The target is the DNA phosphorothioation-dependent restriction protein DptG.

Target sequence: MKNYTEKELLYKIENFRPENDDFTPLENLFNELYDNFLKKHTSNKAIVTLFKVLERFSEVSEPNVFWNIMYSLEDMDGFEQEYVNSLKRKASDITIMNLNALFNSNVTYVGNEKMEDLLDYIINNPNTSSSTVKYIKEEFVKIEEEKVKEEIELKEKTSDKNIKEKNKKWWELWK

Starting minibinder sequence: MDRELQRRVLADFQSPEIQELLRRGRDFDRLVEIVRLVVERYPDVTDETELVFGIRHALFVAGVLVTTRQVRRLIAAAR

A model of the two together, with the target as the first chain:
Amino acid sequence: MKNYTEKELLYKIENFRPENDDFTPLENLFNELYDNFLKKHTSNKAIVTLFKVLERFSEVSEPNVFWNIMYSLEDMDGFEQEYVNSLKRKASDITIMNLNALFNSNVTYVGNEKMEDLLDYIINNPNTSSSTVKYIKEEFVKIEEEKVKEEIELKEKTSDKNIKEKNKKWWELWK
Amino acid sequence: MDRELQRRVLADFQSPEIQELLRRGRDFDRLVEIVRLVVERYPDVTDETELVFGIRHALFVAGVLVTTRQVRRLIAAAR
């Protein structure tokens, strides 16, 4: 089989177009890129190219390759700036579901961006699909409410009735 | 990337033992127990990253929202 360079693989991935919703050729290209190059070093060109693949196929999440793309990106040093850039250009099913994992892990910043500001940007971006907006409003709110509920239960012996005023949540700013 | 390993890990999560642990809770200690069961099945895996990605994805499919970093921490605790 032909041995492609990293640059050749990235070019083929940039230009990949499925036939009959077949993503197997993309998976083969990504696996070759990962196994021969990305395992060994971080590549800024690869980071940009791979996030744009997730944007191009923004409503596709079932094929395993898209998850492996996201996980490999998360494992590369310095991915956070391009992650934010990608989310602001066009949140995809993969990138927003991965953002939910970060939110669930109490991450408050992605790169230099506050999580709440990033979520507000995504919700108000005209490129963001209505299903993604709904997912954010439903799933991120549910996680935050569960955390607040657990915090209140742990403090139930406290008599400070003013604690409620300090629990205003970021989603309460949505119109 | 090892497609067969990832498929096997995903299938392992369908076992009654892991499903029961998931029903009991999704806290750190229960997730460590689940990860231990999986890690013990693959003592010959030399590239831990492939196991990390497989476990990360199987947890995601099961509705457990964790990061790659947290999965590495779960594996470390399971060993």
């Amino acid at each position: 089989m032909k041995n492609y360079t990293e640059k050749e693989l990235l070019y083929k991935i940039e230009n990949f177009r499925p036939e009959n919703d077949d993503f197997t050729p993309l998976e083969n290209l990504f696996n070759e890129l990962y196994d021969n190059f990305l395992k060994k070093h971080t590549s800024n060109k690869a980071i940009v190219t791979l996030f744009k693949v997730l944007e191009r196929f923004s409503e596709v999440s079932e094929p395993n390759v898209f998850w492996n793309i996201m996980y490999s990106l998360e494992d590369m040093d310095g991915f956070e700036q391009e992650y934010v850039n990608s989310l602001k250009r066009k949140a995809s099913d993969i990138t927003i579901m991965n953002l939910n994992a970060l939110f669930n892990s109490n991450v408050t910043y992605v790169g230099n961006e506050k999580m709440e500001d990033l979520l507000d940007y995504i919700i108000n971006n005209p490129n963001t699909s209505s299903s993604t907006v709904k997912y954010i409003k439903e799933e991120f709110v549910k996680i935050e409410e569960e955390k607040v509920k657990e915090e209140i239960e742990l403090k139930e012996k406290t008599s400070d009735k003013n604690i409620k005023e300090k629990n205003k949540k970021w989603w309460e700013l949505w119109k | 990337m090892d497609r067969e390993l990832q498929r096997r890990v995903l299938a392992d999560f369908q076992s009654p033992e892991i499903q029961e642990l998931l029903r009991r809770g999704r806290d750190f200690d229960r997730l460590v127990e689940i990860v231990r069961l999986v890690v013990e099945r693959y003592p010959d895996v030399t590239d831990e990253t492939e196991l990390v990605f497989g476990i990360r994805h199987a947890l995601f499919v099961a509705g457990v929202l964790v990061t790659t970093r947290q999965v590495r921490r779960l594996i470390a605790a399971a060993r």

None of these binders has been made or tested, so every structure and binding effect described here is a prediction.

The first trial changes the binder's F to L at position 53 and F to I at position 60, both in helix 4. Predicted affinity falls sharply. In the parent sequence, F53 rests against target Y34, Y71 and S72, and F60 against target W67 and M97, whereas the variant cannot be placed reliably on the target. Smaller aliphatic side chains may fit this aromatic surface poorly, but the two effects cannot be separated. Neither mutation is kept.

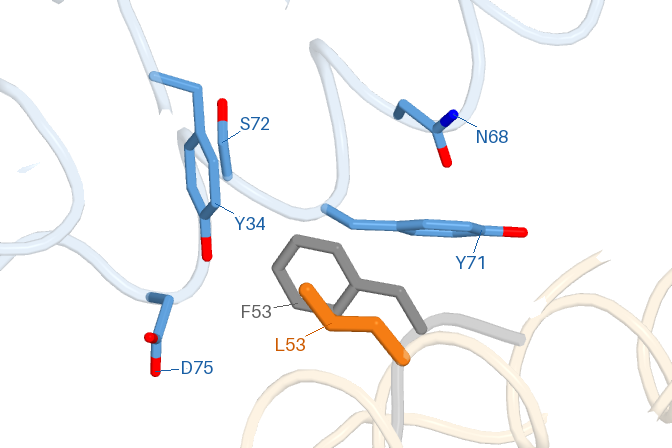
F to L at position 53 near target Y34, Y71 and S72, with the old side chain gray, the new one orange and target residues blue. Each close-up shows one of several predicted models, with close polar atoms joined by dashes; the text goes by what most predictions agree on, which may be fewer bonds.

The next trial pairs M to Q at position 1 with F to N at position 53, and scores far below the parent sequence. The binder's N-terminal M1 had lain against target F30, N31, Y34 and N68. With both hydrophobic residues replaced by amides, no dependable binding mode emerges. The loss of F53 in both trials makes it a suspect, though neither isolates it.

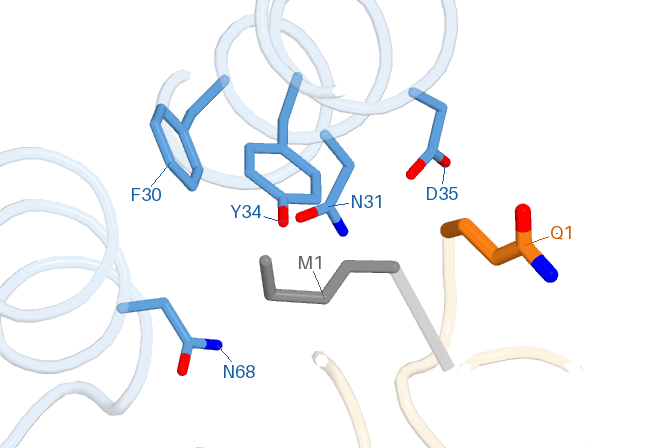
M to Q at position 1 near target F30, N31 and Y34, with the variant superimposed on the earlier pose.

Changing E to Q at position 50, in helix 4, is computed to be favorable. Binder E50 formed a salt bridge with target K39 but also sat close to the negatively charged target D35. Neutral Q50 has neither interaction and only grazes target Y34, which suggests that relieving the repulsion is worth more than the salt bridge. Q50 joins the parent sequence.

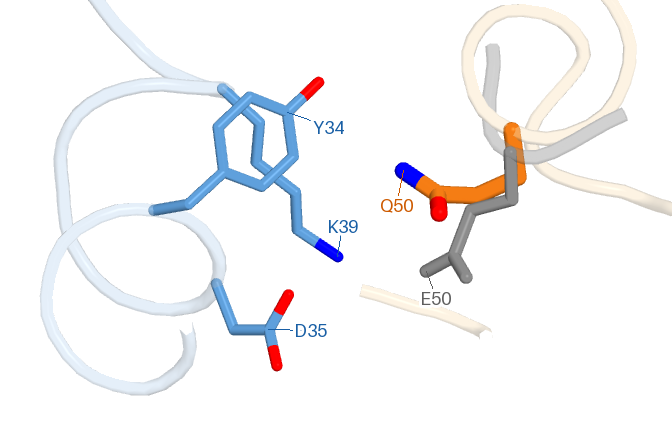
E to Q at position 50, with target Y34, D35 and K39.

With D to N at position 47, in a loop, the binder is predicted to bind much more weakly. Binder D47 formed a salt bridge with target K39 in the starting design, but now makes only glancing contact with it, as does N47. Longer-range attraction to the lysine may matter, although the contacts do not explain so large a loss. D47 stays.

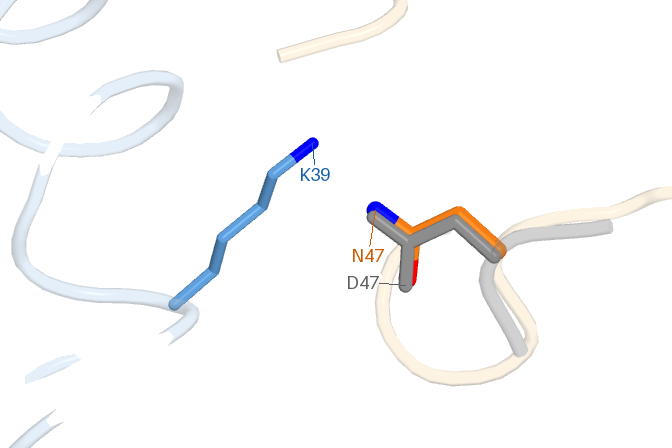
D to N at position 47, beside target K39.

The following trial combines D to P at position 27, in a loop, with T to N at position 68, in helix 5. Predicted affinity rises greatly. Binder D27 only brushed target W170, and P27 has no lasting contact. Binder N68 gives up the threonine's side-chain hydrogen bond to target E74 but retains the backbone hydrogen bond and packing there. It also gains hydrogen bonds to target D75 and the backbone of target Y71. The longer amide plausibly reaches more partners, though this trial alone cannot assign the credit. Both mutations are carried forward.

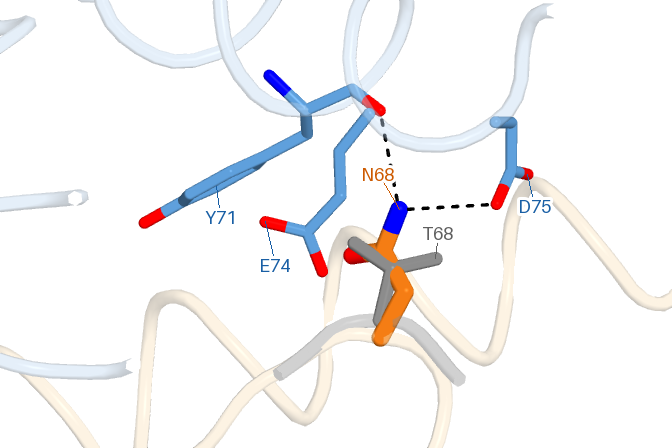
T to N at position 68, with target Y71, E74 and D75.

For F to H at position 53, the predicted effect is negative. Binder H53 still lies against target Y71 and S72, and forms hydrogen bonds to D75 and the Y71 backbone. However, packing against target Y34 disappears, as does the hydrogen bond from binder Q6 to target N64. New polar contacts apparently do not make up for the larger, hydrophobic ring, and F53 is retained.

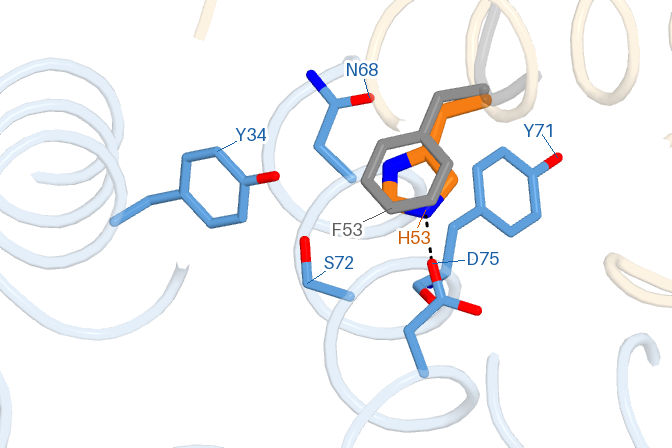
F to H at position 53, among target Y34, Y71, S72 and D75.

Mutating V to E at position 61 leaves predicted affinity about the same. Although this position is in helix 4, neither side chain engages the target consistently, so the added charge probably has little to act on. The parent sequence keeps V61.

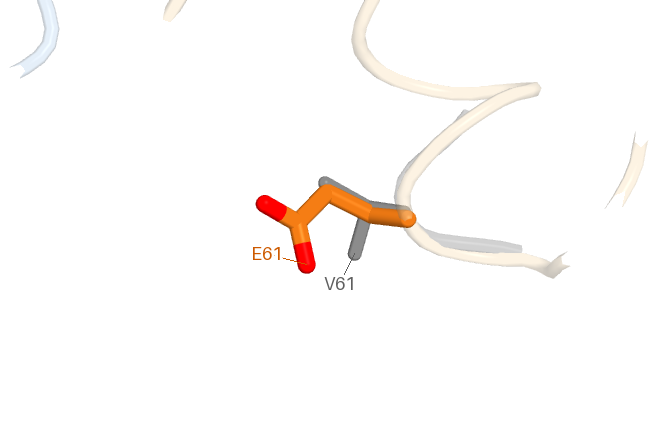
V to E at position 61, with no target residue near enough to show.

A trial with M to F at position 1 and F to V at position 13 scores about level with the parent sequence. Binder F1 reproduces the methionine's packing and its backbone hydrogen bond to target D35, while position 13, in helix 1, stays out of contact. Binder Q6 loses its bond to target N64, and binder L65 its packing against target N104, at no evident net cost. Neither mutation is adopted.

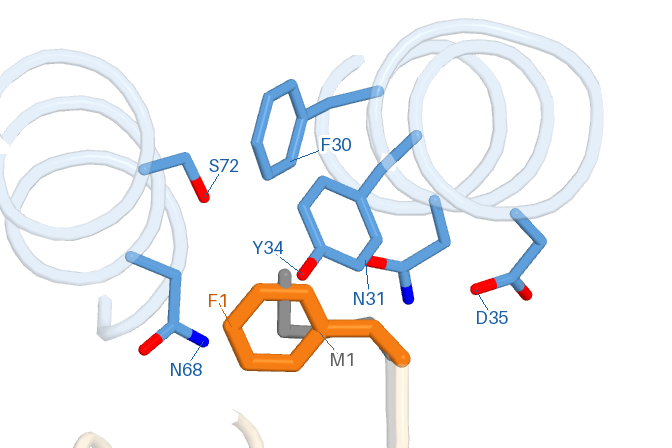
M to F at position 1, with target F30, N31, Y34, D35 and N68.

Replacing R with E at position 72, in helix 5, is computed to be unfavorable. A salt bridge to target D75 gives way to two neighboring negative charges. The hydrogen bonds from binder N68 to target D75 and from the binder's L65 backbone to target N104 also vanish, so repulsion may unsettle the surrounding interface. R72 stays.

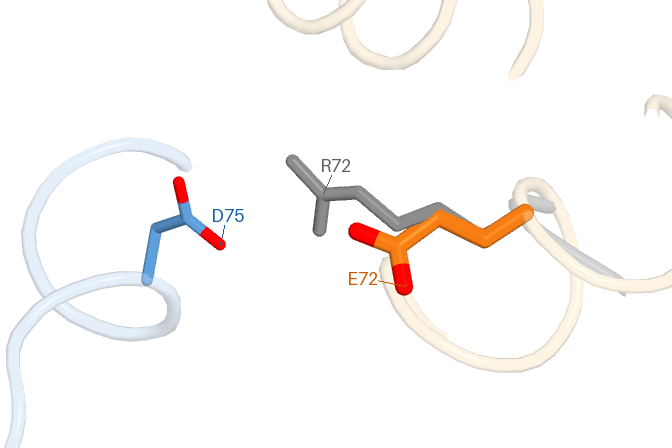
R to E at position 72, beside target D75.

Next come P to D at position 27 and V to E at position 61, and the predicted effect is neutral. Neither position holds a contact with the target before or after. Since E61 alone was also neutral, the proline seems dispensable, which points to binder N68 as the source of the earlier large gain. The parent sequence is unchanged.

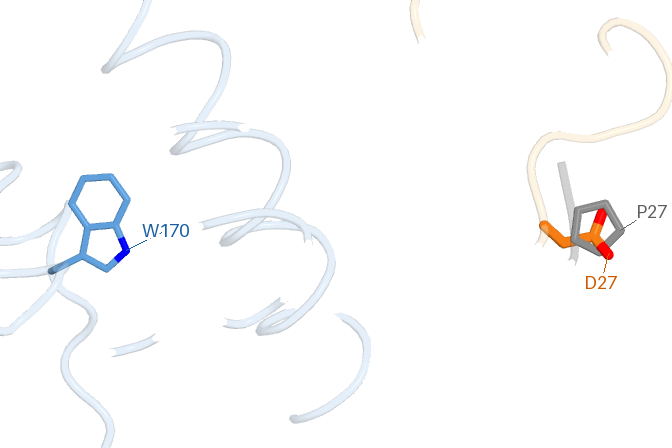
P to D at position 27, with target W170.

With F to M at position 60, the binder is predicted to bind about as tightly as before. Its packing shifts from target W67 to target A101, and binder H57 gains a hydrogen bond to target N64. A flexible hydrophobic side chain thus appears able to stand in for this ring, but offers no advantage, so F60 remains.

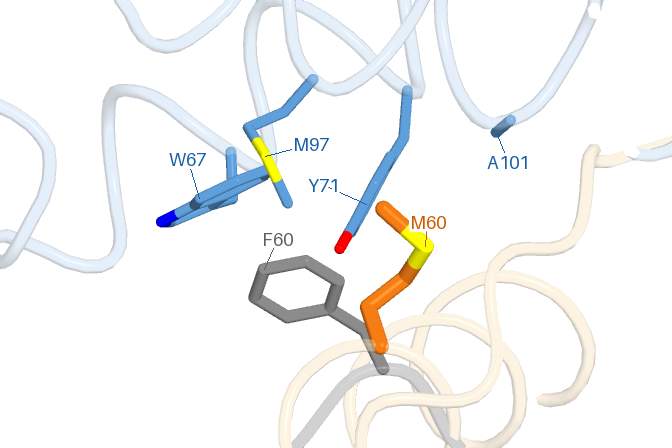
F to M at position 60, among target W67, Y71, M97 and A101.

Predicted affinity hardly moves on changing R to E at position 3, in helix 1. The salt bridge with target E27 becomes a like-charge pairing, yet binder E3 still leans on E27 and adds a hydrogen bond to target N31. That bond may compensate, or the salt bridge may contribute little. The mutation is not kept.

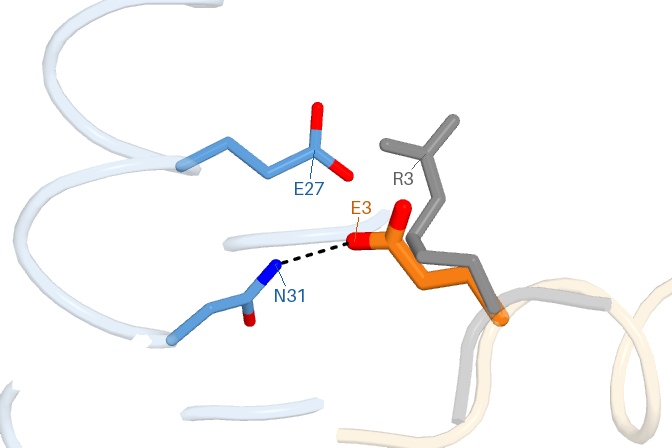
R to E at position 3, with target E27 and N31.

Combining M to S at position 1 with Q to Y at position 6, in helix 1, scores much like the parent sequence. Binder S1 loses the methionine's contacts, and Y6 rests against target N64 where Q6 had hydrogen-bonded to target N64 and N68. Nearby, binder D2 gains a salt bridge to target K39 while approaching target D35, and binder R3 trades its salt bridge with target E27 for a hydrogen bond to target N31. The N-terminal region seems able to settle in more than one way. Neither mutation is carried forward.

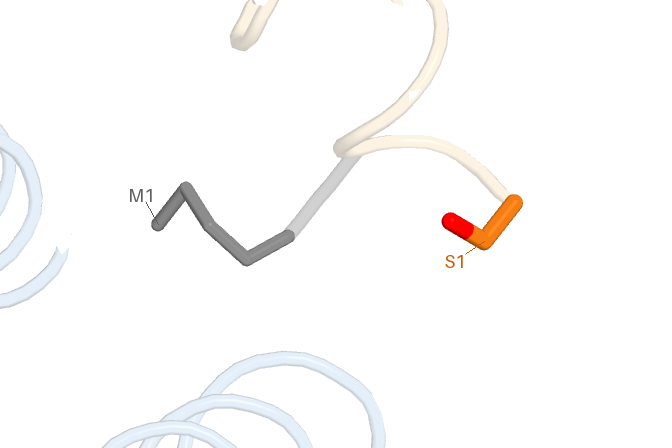
M to S at position 1, with the old binder superimposed on the new pose and no target residue near enough to show.

After N to V at position 68, predicted affinity falls steeply. Binder V68 sits against target Y71, E74 and D75 and keeps the backbone hydrogen bond to E74, but its nonpolar side chain cannot bond to D75 or the Y71 backbone. Binder R56 also loses its salt bridge to target E74. Both valine and threonine are short and branched, so the site likely rewards the reach and hydrogen bonding of asparagine, which is retained.

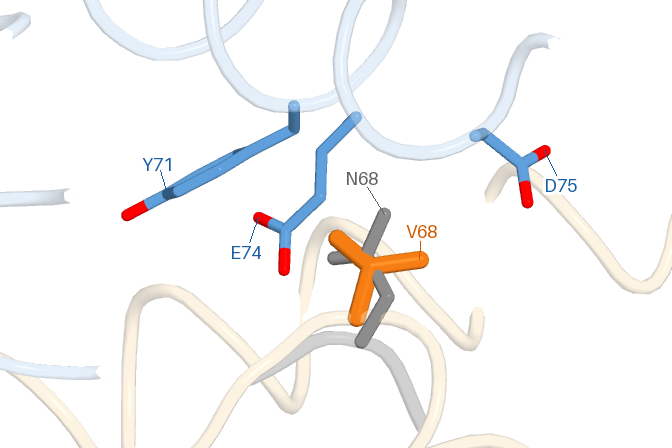
N to V at position 68, with target Y71, E74 and D75.

The mutation F to I at position 28, in helix 3, is computed to be neutral. Neither residue makes persistent contact with the target, which probably accounts for the indifference. The parent sequence keeps F28.

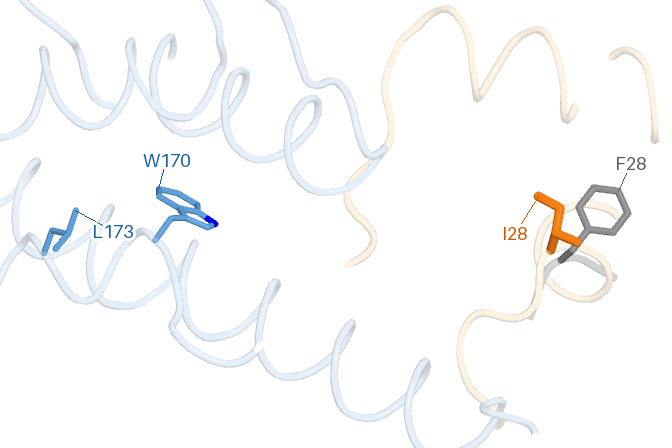
F to I at position 28, with target W170 and L173.

A trial joining Q to I at position 6 with L to S at position 65, in a loop, scores far below the parent sequence. Binder I6 loses the glutamine's hydrogen bonds and merely skims target N68. Binder S65 still touches target A101 and N104, but its backbone hydrogen bond moves from N104 to S105. Packing is also lost between binder M1 and target N68 and between binder F53 and target D75, although binder R3 gains a hydrogen bond to target N28. Either the missing amide or the reduced hydrophobic bulk could be responsible, and both mutations are discarded.

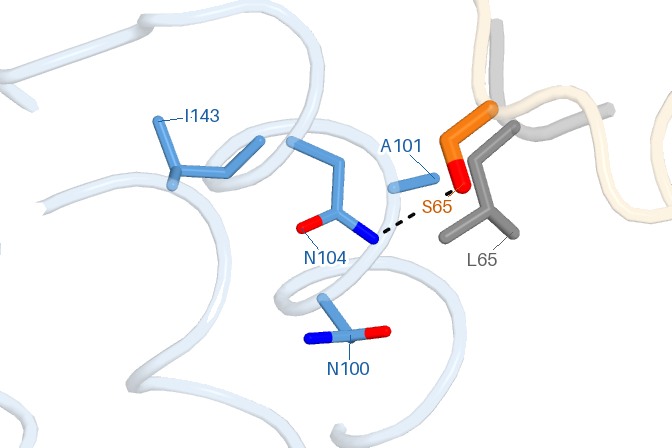
L to S at position 65, among target N100, A101, N104 and I143.

The best design carries D to P at position 27, E to Q at position 50 and T to N at position 68. It is predicted to bind far more tightly than the starting design, with a confidently modelled interface.

Final sequence: MDRELQRRVLADFQSPEIQELLRRGRPFDRLVEIVRLVVERYPDVTDETQLVFGIRHALFVAGVLVTNRQVRRLIAAAR

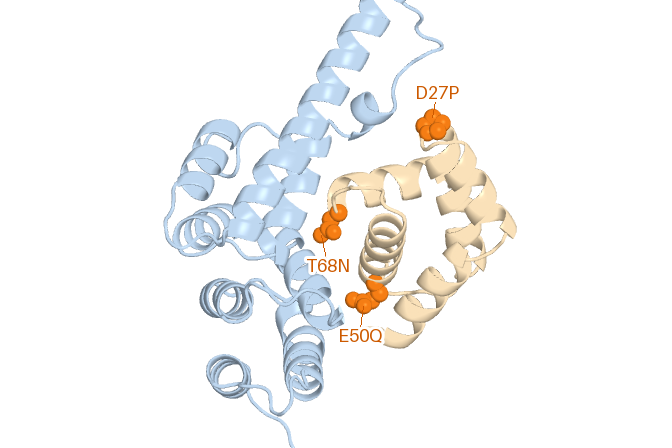
The final complex, with the target pale blue, the binder pale orange and side chains that differ from the start as orange spheres.

Against this target, the predictions favor hydrophobic packing from helix 4, with polar partners for target E74 and D75 alongside it. That means phenylalanine at binder position 53 against target Y34 and Y71, asparagine at 68 bonding to target D75 and the Y71 backbone, and arginine at 72 pairing with D75. Position 60 accepts phenylalanine or methionine. Binder R56 and H57 also lie against target Y71, though no trial varies them.

The predictions further favor a neutral amide at position 50 while keeping the acid at 47. They disfavor acidic side chains beside target D35 at position 50 or D75 at position 72, histidine at 53, valine at 68, and the combination of isoleucine at 6 with serine at 65. Binder positions 1, 3, 13, 27, 28 and 61 appear to leave more room for variation.